# Fitting a helical minibinder to a dUTPase surface

A surface that mixes aromatic rings with charged groups poses an awkward chemical problem. Covering the rings releases water, which is favorable, but covering a nearby charge is costly unless it receives a partner. The site studied here was such a surface, with phenylalanines lying among lysines and acidic residues.

The target was a eukaryotic deoxyuridine 5'-triphosphate nucleotidohydrolase (dUTPase), and the binder was an 82-residue minibinder. All structures and all shifts in binding described here came from computation, and none was checked by measurement.

Target sequence: MESQSQQATFFPKLRVKKLVPEASIPVKGSEHAAGYDLMASAPQTVPAKGKALVSTGISMAIPIGNYGRIAPRSGLAAKNFIDVGAGVIDADYRGEVKVLLFNFSEVDFQVNMGDRIAQLIVEKYTRTEIEEVAEGDLDSTERGAGGFGSTGVQGIPSEAKKAEEVKKE

Starting binder sequence: SELVARLEAVDVNDPNEVDRAVRLFRAFMKAAMFGEPFPDGYLTPEQIEEIKAAFLALLKRMRDASDDPEYYQMHIDALEKL

A model of the two together, with the target as the first chain:
């Protein structure tokens, strides 16, 4: 135990409060897992071809500069045709963390208390400020206005030198 | 459509392409069944029918190439009932 506690003190803390005694504190599946398992605090049926909001019974303080992302666990999707709604937890959110589950199957899915229903990944983000620009002031890219992998093989951007020359004024 | 062409081009023997296609299929099911946004926007009813047909063909290709055809059959069955 000796050296591990020193390394752990350099990581910011994810502070978690149980809102009900039945809640479980999130845990990592392994030391280097990216996500924490989130557990249900109460039974919940997710109806066939329906959706349900599942309580975790916890609130949290995500460190400033980060957000929490609720992501699926692969076993749940593979065995029960259940998916998780994309969820972003802002650093200043103090409400209960809830997980939206979608059931694509013809069979009701039963969530039991303590079941691992999703994972939480804490992700750093870049803070930005909006600057509105006129048309033609944005650099060109190979993707341009395309989507859905329109570039195919990623090319090396060729426009940087030309844009630099235009912008020197 | 551009998405349909990309679905037709999926290499069902490449596990990474298959994984991405399955994730996109689940996003499509959320959009079609529950009105959720699809990547890059919302789908019209005409787009839903076109994309549904493309996913059915792709899922059958993935099923035929897979060691676990029952998994893909479950997805096919759900899509056909959409």
């Amino acid at each position: 135990m000796e050296s591990q506690s020193q390394q752990a003190t350099f990581f910011p803390k994810l502070r978690v409060k149980k809102l009900v005694p039945e809640a479980s504190i999130p845990v990592k599946g392994s030391e280097h897992a990216a996500g924490y398992d989130l557990m249900a605090s109460a039974p919940q049926t997710v109806p066939a071809k329906g959706k349900a909001l599942v309580s975790t019974g916890i609130s949290m303080a995500i460190p400033i500069g980060n957000y929490g992302r609720i992501a699926p666990r692969s076993g749940l999707a593979a065995k029960n045709f259940i998916d998780v709604g994309a969820g972003v937890i802002d650093a200043d959110y103090r409400g209960e963390v809830k997980v939206l589950l979608f059931n694509f199957s013809e069979v009701d899915f039963q969530v039991n208390m303590g079941d691992r229903i999703a994972q939480l990944i804490v992700e750093k983000y870049t803070r930005t400020e909006i600057e509105e620009v006129a048309e033609g002031d944005l650099d060109s890219t190979e993707r341009g206005a395309g989507g859905f992998g329109s570039t195919g093989v990623q090319g090396i951007p060729s426009e940087a030198k030309k844009a630099e020359e235009v912008k020197k004024e | 459509s551009e998405l349909v062409a990309r679905l037709e081009a999926v290499d069902v023997n490449d596990p990474n392409e298959v994984d991405r296609a399955v994730r996109l299929f689940r996003a499509f099911m959320k959009a079609a069944m529950f009105g959720e946004p699809f990547p890059d926007g919302y789908l019209t009813p005409e787009q839903i029918e076109e994309i549904k047909a493309a996913f059915l063909a792709l899922l059958k290709r993935m099923r035929d190439a897979s060691d676990d055809p029952e998994y893909y059959q479950m997805h096919i069955d759900a899509l056909e009932k959409l």

The starting binder made most of its contacts through two helices. On helix 2, R26 and K30 formed salt bridges with the target's D83, while M29, M33 and F34 lay against the target's F104. On helix 4, M74, H75 and A78 gathered around the target's F81. Every swap below was made in the binder, and each variant was compared with the working design, meaning the best one up to that point.

## M29W+E36R

The M29W+E36R variant gave a large predicted loss. Beforehand, the binder's M29 had rested on the target's F104, and its loop residue E36 on the target's F102. The variant could not be placed reliably on the target, so its contacts were unknown. Tryptophan may have been too bulky for the space that a flexible methionine filled, or the reversed charge may have been unwelcome, but the two effects could not be separated.

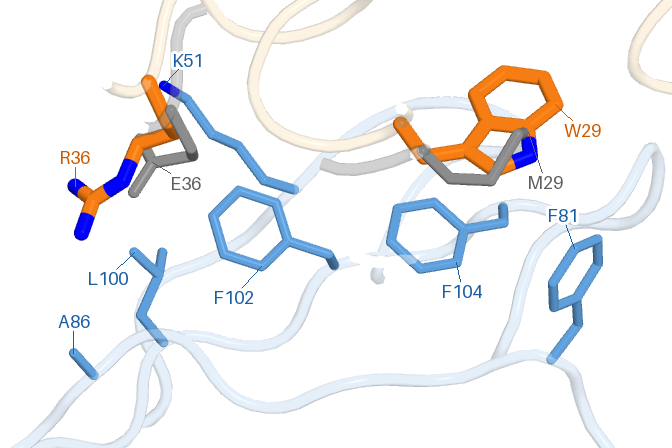
The M29W+E36R positions near target F102 and F104, with old side chains in gray, new ones in orange and target residues in blue. Throughout, dashed lines are the polar contacts of just the one model drawn; some don't hold up in repeat predictions, and the text doesn't count them.

## R26H+M33Q

R26H+M33Q was predicted to weaken binding. Histidine at binder position 26 still touched the target's F104, but the salt bridge to the target's D83 was gone, as fits a shorter and mostly uncharged side chain. Glutamine at position 33 only grazed the target's K49 and F104, where methionine had been well seated. Either change could have accounted for the loss, and neither was kept.

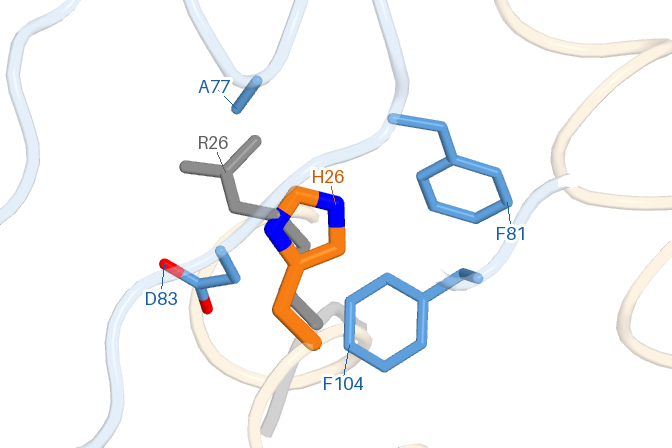
R26H beside target A77, F81, D83 and F104.

## H75M+A78V

A predicted gain came with H75M+A78V. Both binder positions, on helix 4, contacted the target's F81 before and after, although the binder shifted on the surface. Methionine is less polar than histidine and can bend around a ring, while valine offers more hydrocarbon than alanine. Better nonpolar cover of that phenylalanine was therefore a plausible explanation, with the credit belonging to the pair. This variant became the working design.

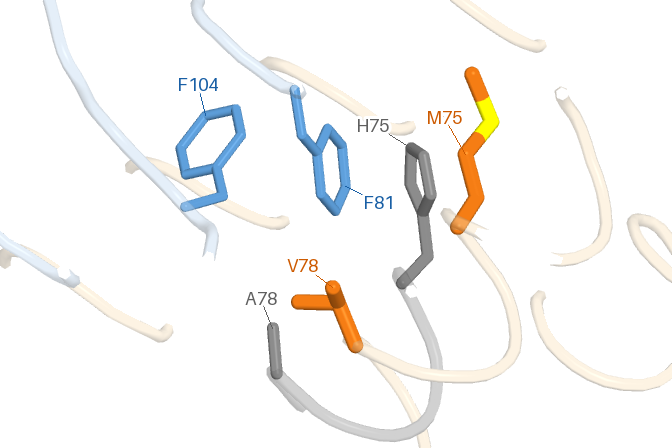
H75M+A78V with target F81 and F104.

## Y71M

Y71M was predicted to be harmless, though it brought no benefit. The binder's Y71, on helix 4, had lain against the target's A78, whereas methionine merely brushed the target's A78 and F81. The binder moved, and its K81 came to rest on the target's E106. The tyrosine ring thus seemed dispensable, but the working design stayed as it was.

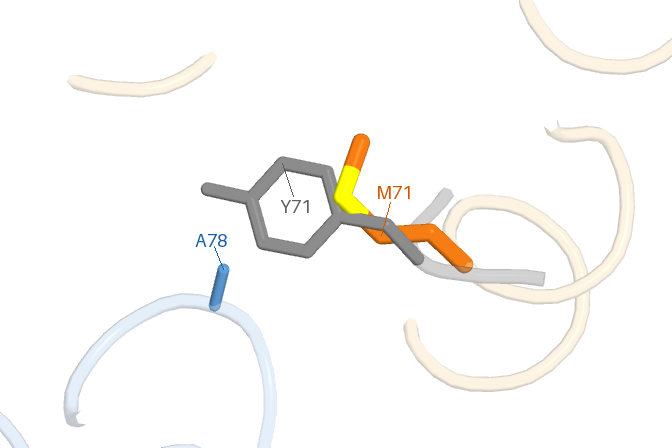
Y71M next to target A78.

## E17Q

Predicted binding was essentially unchanged by E17Q. This position on the binder's helix 2 had no lasting contact with the target as either glutamate or glutamine. Removing a charge that had no partner across the interface apparently mattered little, despite a shift in the pose. The swap was not retained.

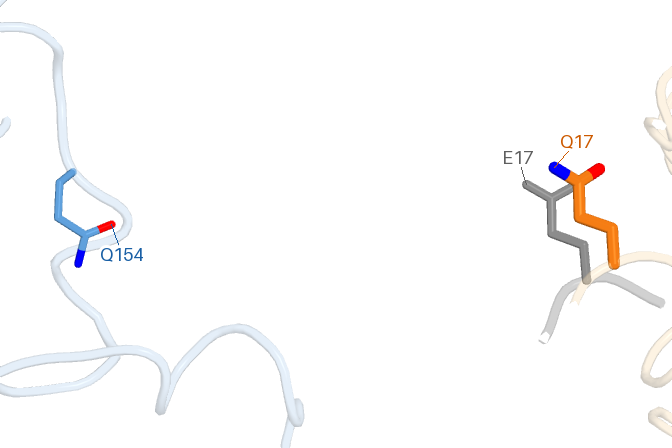
E17Q with target Q154.

## R20S

R20S was expected neither to help nor to hurt. One turn farther along the binder's helix 2, neither the long, positive arginine nor the small serine engaged the target consistently. The pose shifted again, which showed that movement alone need not mean a change in predicted strength. The working design kept its arginine.

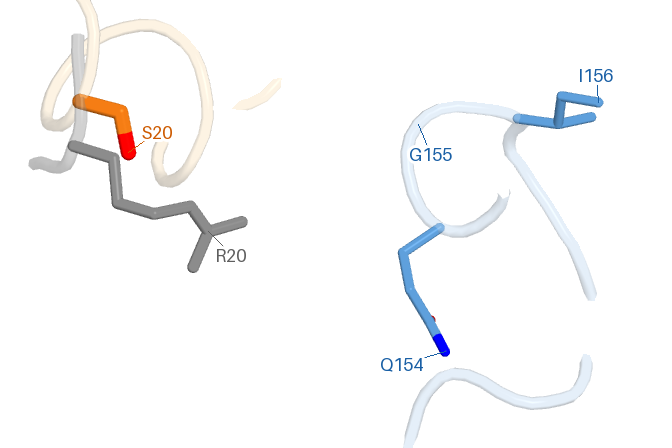
R20S with target Q154, G155 and I156.

## F34Y+V78Q

F34Y+V78Q was predicted to be very harmful. The binder's F34 had nestled among the target's K49, G50, F102 and F104, and its V78 had covered part of the target's F81. No dependable pose emerged for the variant. Both swaps put polar groups where pure hydrocarbon had met the target, so the cost of stripping water from those groups was a possible cause. The pair was dropped.

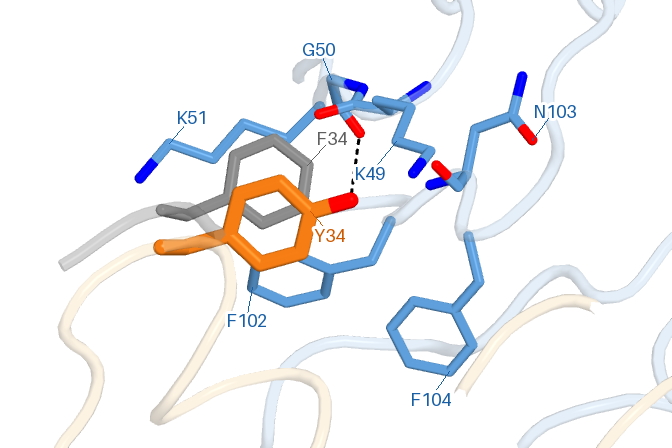
F34Y, from the F34Y+V78Q variant, among target K49, G50, F102, N103 and F104.

## F34Y

On its own, F34Y produced a predicted loss and was set aside. The binder's tyrosine kept the same neighbors as phenylalanine and added hydrogen bonds to the target backbone at G50 and N103, with a shift in pose. A new hydrogen bond is not automatically a gain, because it replaces bonds to water and may force other groups out of position. Such costs perhaps prevailed here. Since this loss was smaller than that of F34Y+V78Q, the glutamine probably did additional harm, at least alongside tyrosine.

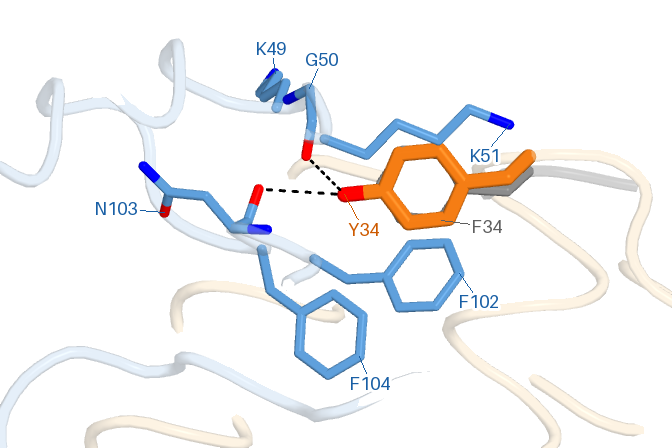
F34Y alone, with target K49, G50, F102, N103 and F104.

## V78L

With V78L, the prediction stayed about level. Leucine at binder position 78 preserved the contact with the target's F81 and also reached the target's F104, while the binder's K81 settled against the target's E106. The position evidently had room for a larger nonpolar side chain, but the added contact brought no clear advantage. Valine remained in the working design.

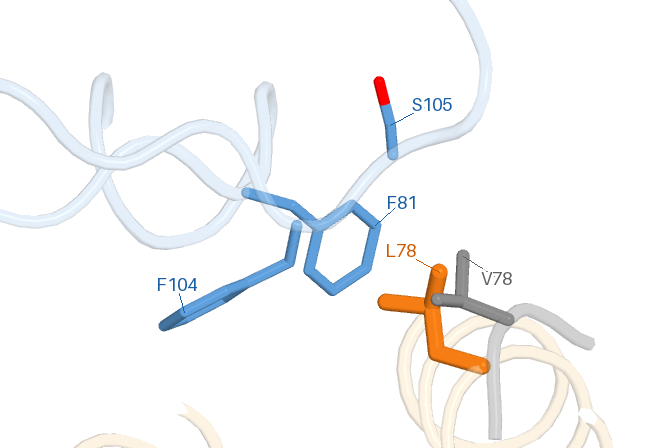
V78L near target F81, F104 and S105.

## A27F

A27F made no appreciable difference to predicted binding. Although position 27 sat on helix 2 right beside the binder's R26, neither alanine nor phenylalanine held a contact with the target. Neighbors along a helix point about 100 degrees apart, so they can face quite different surroundings. The pose shifted and the binder's K30 lost its packing against the target's D83, without evident cost. The swap was left out.

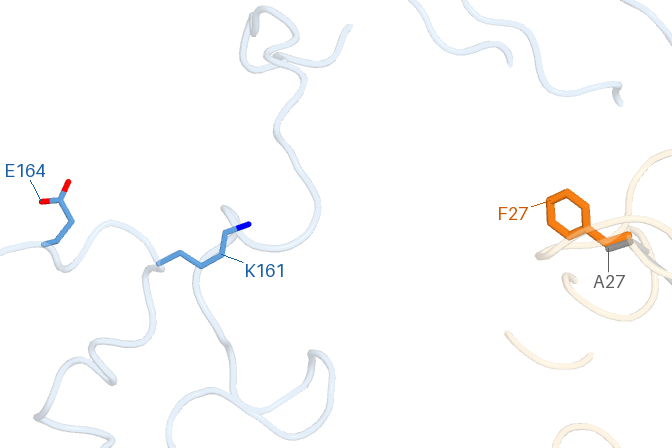
A27F with target K161 and E164.

## F25L

F25L was predicted to strengthen binding. In the working design, F25 on helix 2 leaned on the target's F81, and leucine did the same from a shifted pose. The contacts alone did not explain the gain. One possibility was that the smaller, more adaptable side chain let the surrounding binder residues settle better around the target ring. F25L was carried forward into the working design.

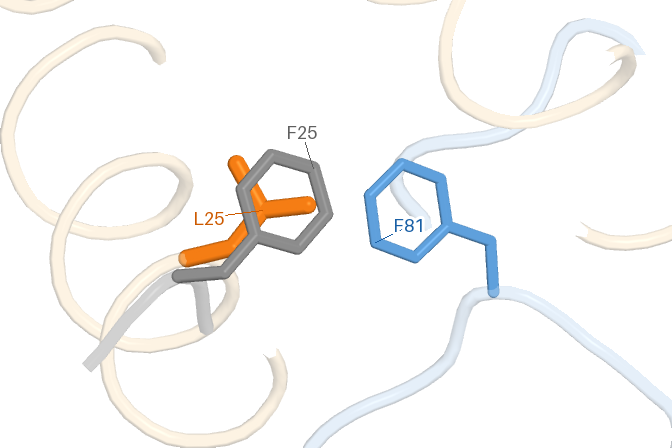
F25L against target F81.

## V22L+L24V+Y71D

The V22L+L24V+Y71D variant was expected to help. Positions 22 and 24, on the binder's helix 2, had no steady hold on the target before or after. The binder's Y71 had by then been hydrogen bonded to the target backbone at A77, as well as touching the target's A78. Aspartate gave up that hydrogen bond, kept the A78 contact and formed a salt bridge with the target's K79.

The binder's loop residue D68 also paired with that lysine, and its M75 reached the target's A78, while its K30 lost packing against the target's D83. Acidic partners for the target's K79 offered the most visible explanation for the gain, although the other two swaps could have contributed by adjusting the binder's own packing. All three entered the working design.

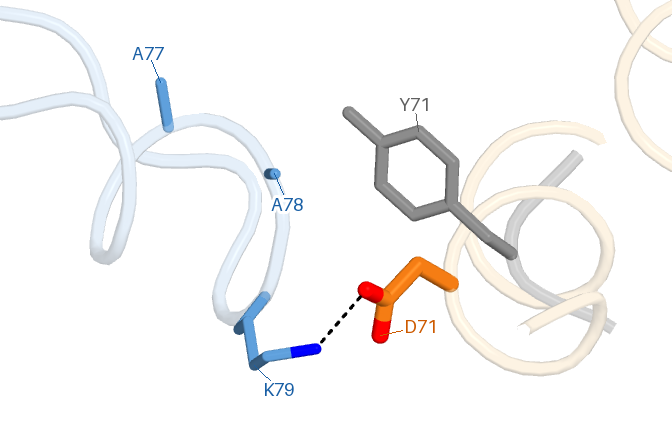
Y71D beside target A77, A78 and K79.

## R26W+K81R

R26W+K81R was predicted to be harmful. Tryptophan at binder position 26 lay across the target's A77, F81, D83 and F104, but could not reproduce arginine's salt bridge with D83. On helix 4, the binder's R81 formed a salt bridge with the target's E106, which lysine had scarcely reached. Meanwhile, the binder's L25 lost the target's F81, and its D71 lost the target's A78.

As with R26H+M33Q, a predicted loss accompanied removal of the binder's R26. This suggested that its charge mattered, although neither variant tested it alone. The working design was unchanged.

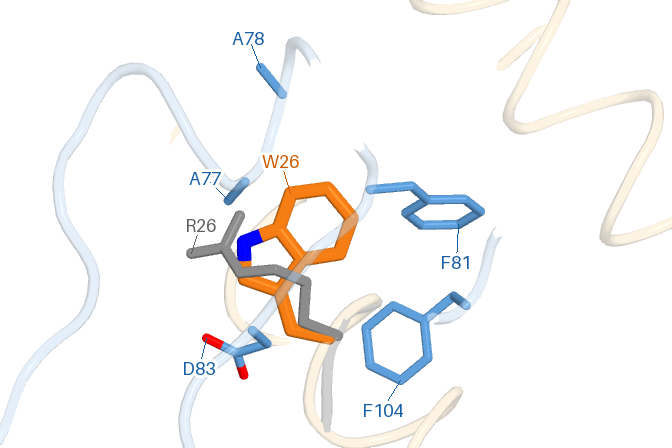
R26W near target A77, F81, D83 and F104, with the old binder laid onto the new pose.

## D68E+D71V+V78L

A large predicted loss followed D68E+D71V+V78L. Both binder salt bridges to the target's K79 disappeared, as neither E68 nor V71 kept a stable contact. Glutamate retained the charge, but that was not enough in this variant. The binder's L78 touched the target's F81, S105 and E106, and its K81 gained a salt bridge with E106.

Because V78L had been harmless in an earlier working design, the swaps at positions 68 and 71 were the likelier cause. None of the three was adopted.

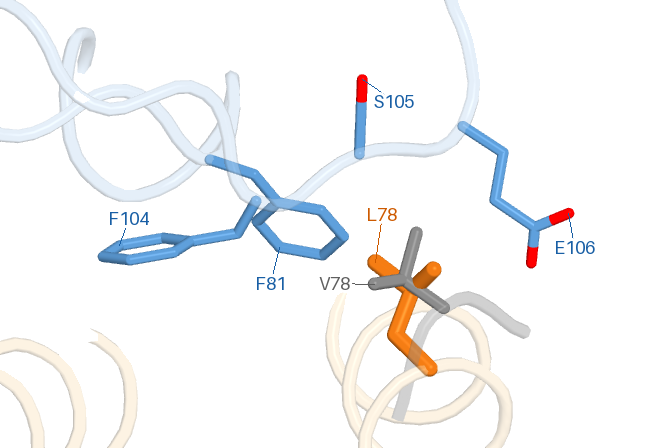
V78L, from the D68E+D71V+V78L variant, near target F81, F104, S105 and E106.

## R23Q+D40E+M75K

R23Q+D40E+M75K left predicted binding about where it was. Binder position 23 stayed out of steady contact. In the binder's loop, D40 had touched the target's F148, and the longer glutamate added contact with G147, a hydrogen bond to the F148 backbone and a salt bridge with the target's R143.

The binder's K75 still lay on the target's F81, probably through its hydrocarbon stem, and exchanged methionine's packing on the target's A78 for a backbone hydrogen bond there. The binder's D71 lost its contact with that alanine. Gains and losses may have canceled, or each may have been small, and the variant was not carried forward.

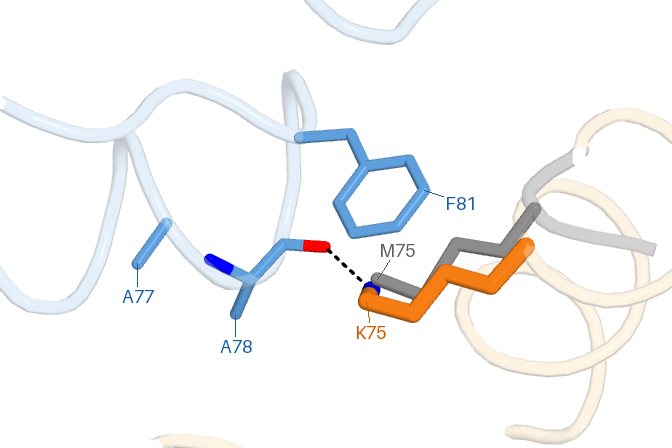
M75K beside target A77, A78 and F81.

## The final design

The best design overall carried V22L+L24V+F25L+Y71D+H75M+A78V. It showed a large predicted gain over the starting binder, and its interface was modelled with confidence.

Final binder sequence: SELVARLEAVDVNDPNEVDRALRVLRAFMKAAMFGEPFPDGYLTPEQIEEIKAAFLALLKRMRDASDDPEDYQMMIDVLEKL

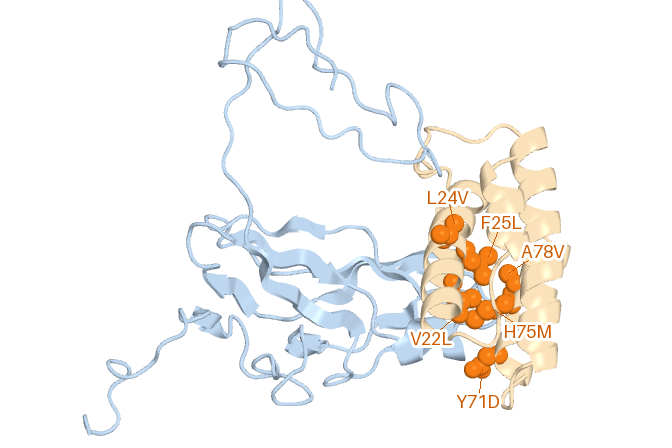
The final complex, with the target in pale blue, the binder in pale orange and side chains that differ from the start as orange spheres.

## What this target wants from a binder

The predictions favored nonpolar cover for the target's aromatic rings. The binder's L25, M29, M74, M75 and V78 surrounded the target's F81, with leucine preferred to phenylalanine at position 25 and either valine or leucine acceptable at 78. The binder's M29, M33 and F34 covered the target's F104, and F34, which also met F102, fared better than tyrosine.

They also favored charged partners beside those rings: the binder's R26 and K30 for the target's D83, and its D68 and D71 for the target's K79. Much of this evidence came from combined swaps, so it supported the arrangement more firmly than any single residue.

The changes to avoid, on these predictions, were breaking those charge pairs, adding polar groups at binder position 34 or at 34 and 78 together, and combining M29W with E36R. Swaps at binder positions 17, 20 and 27 offered no computed advantage, and new salt bridges to the target's E106 or R143 never came with a net predicted gain.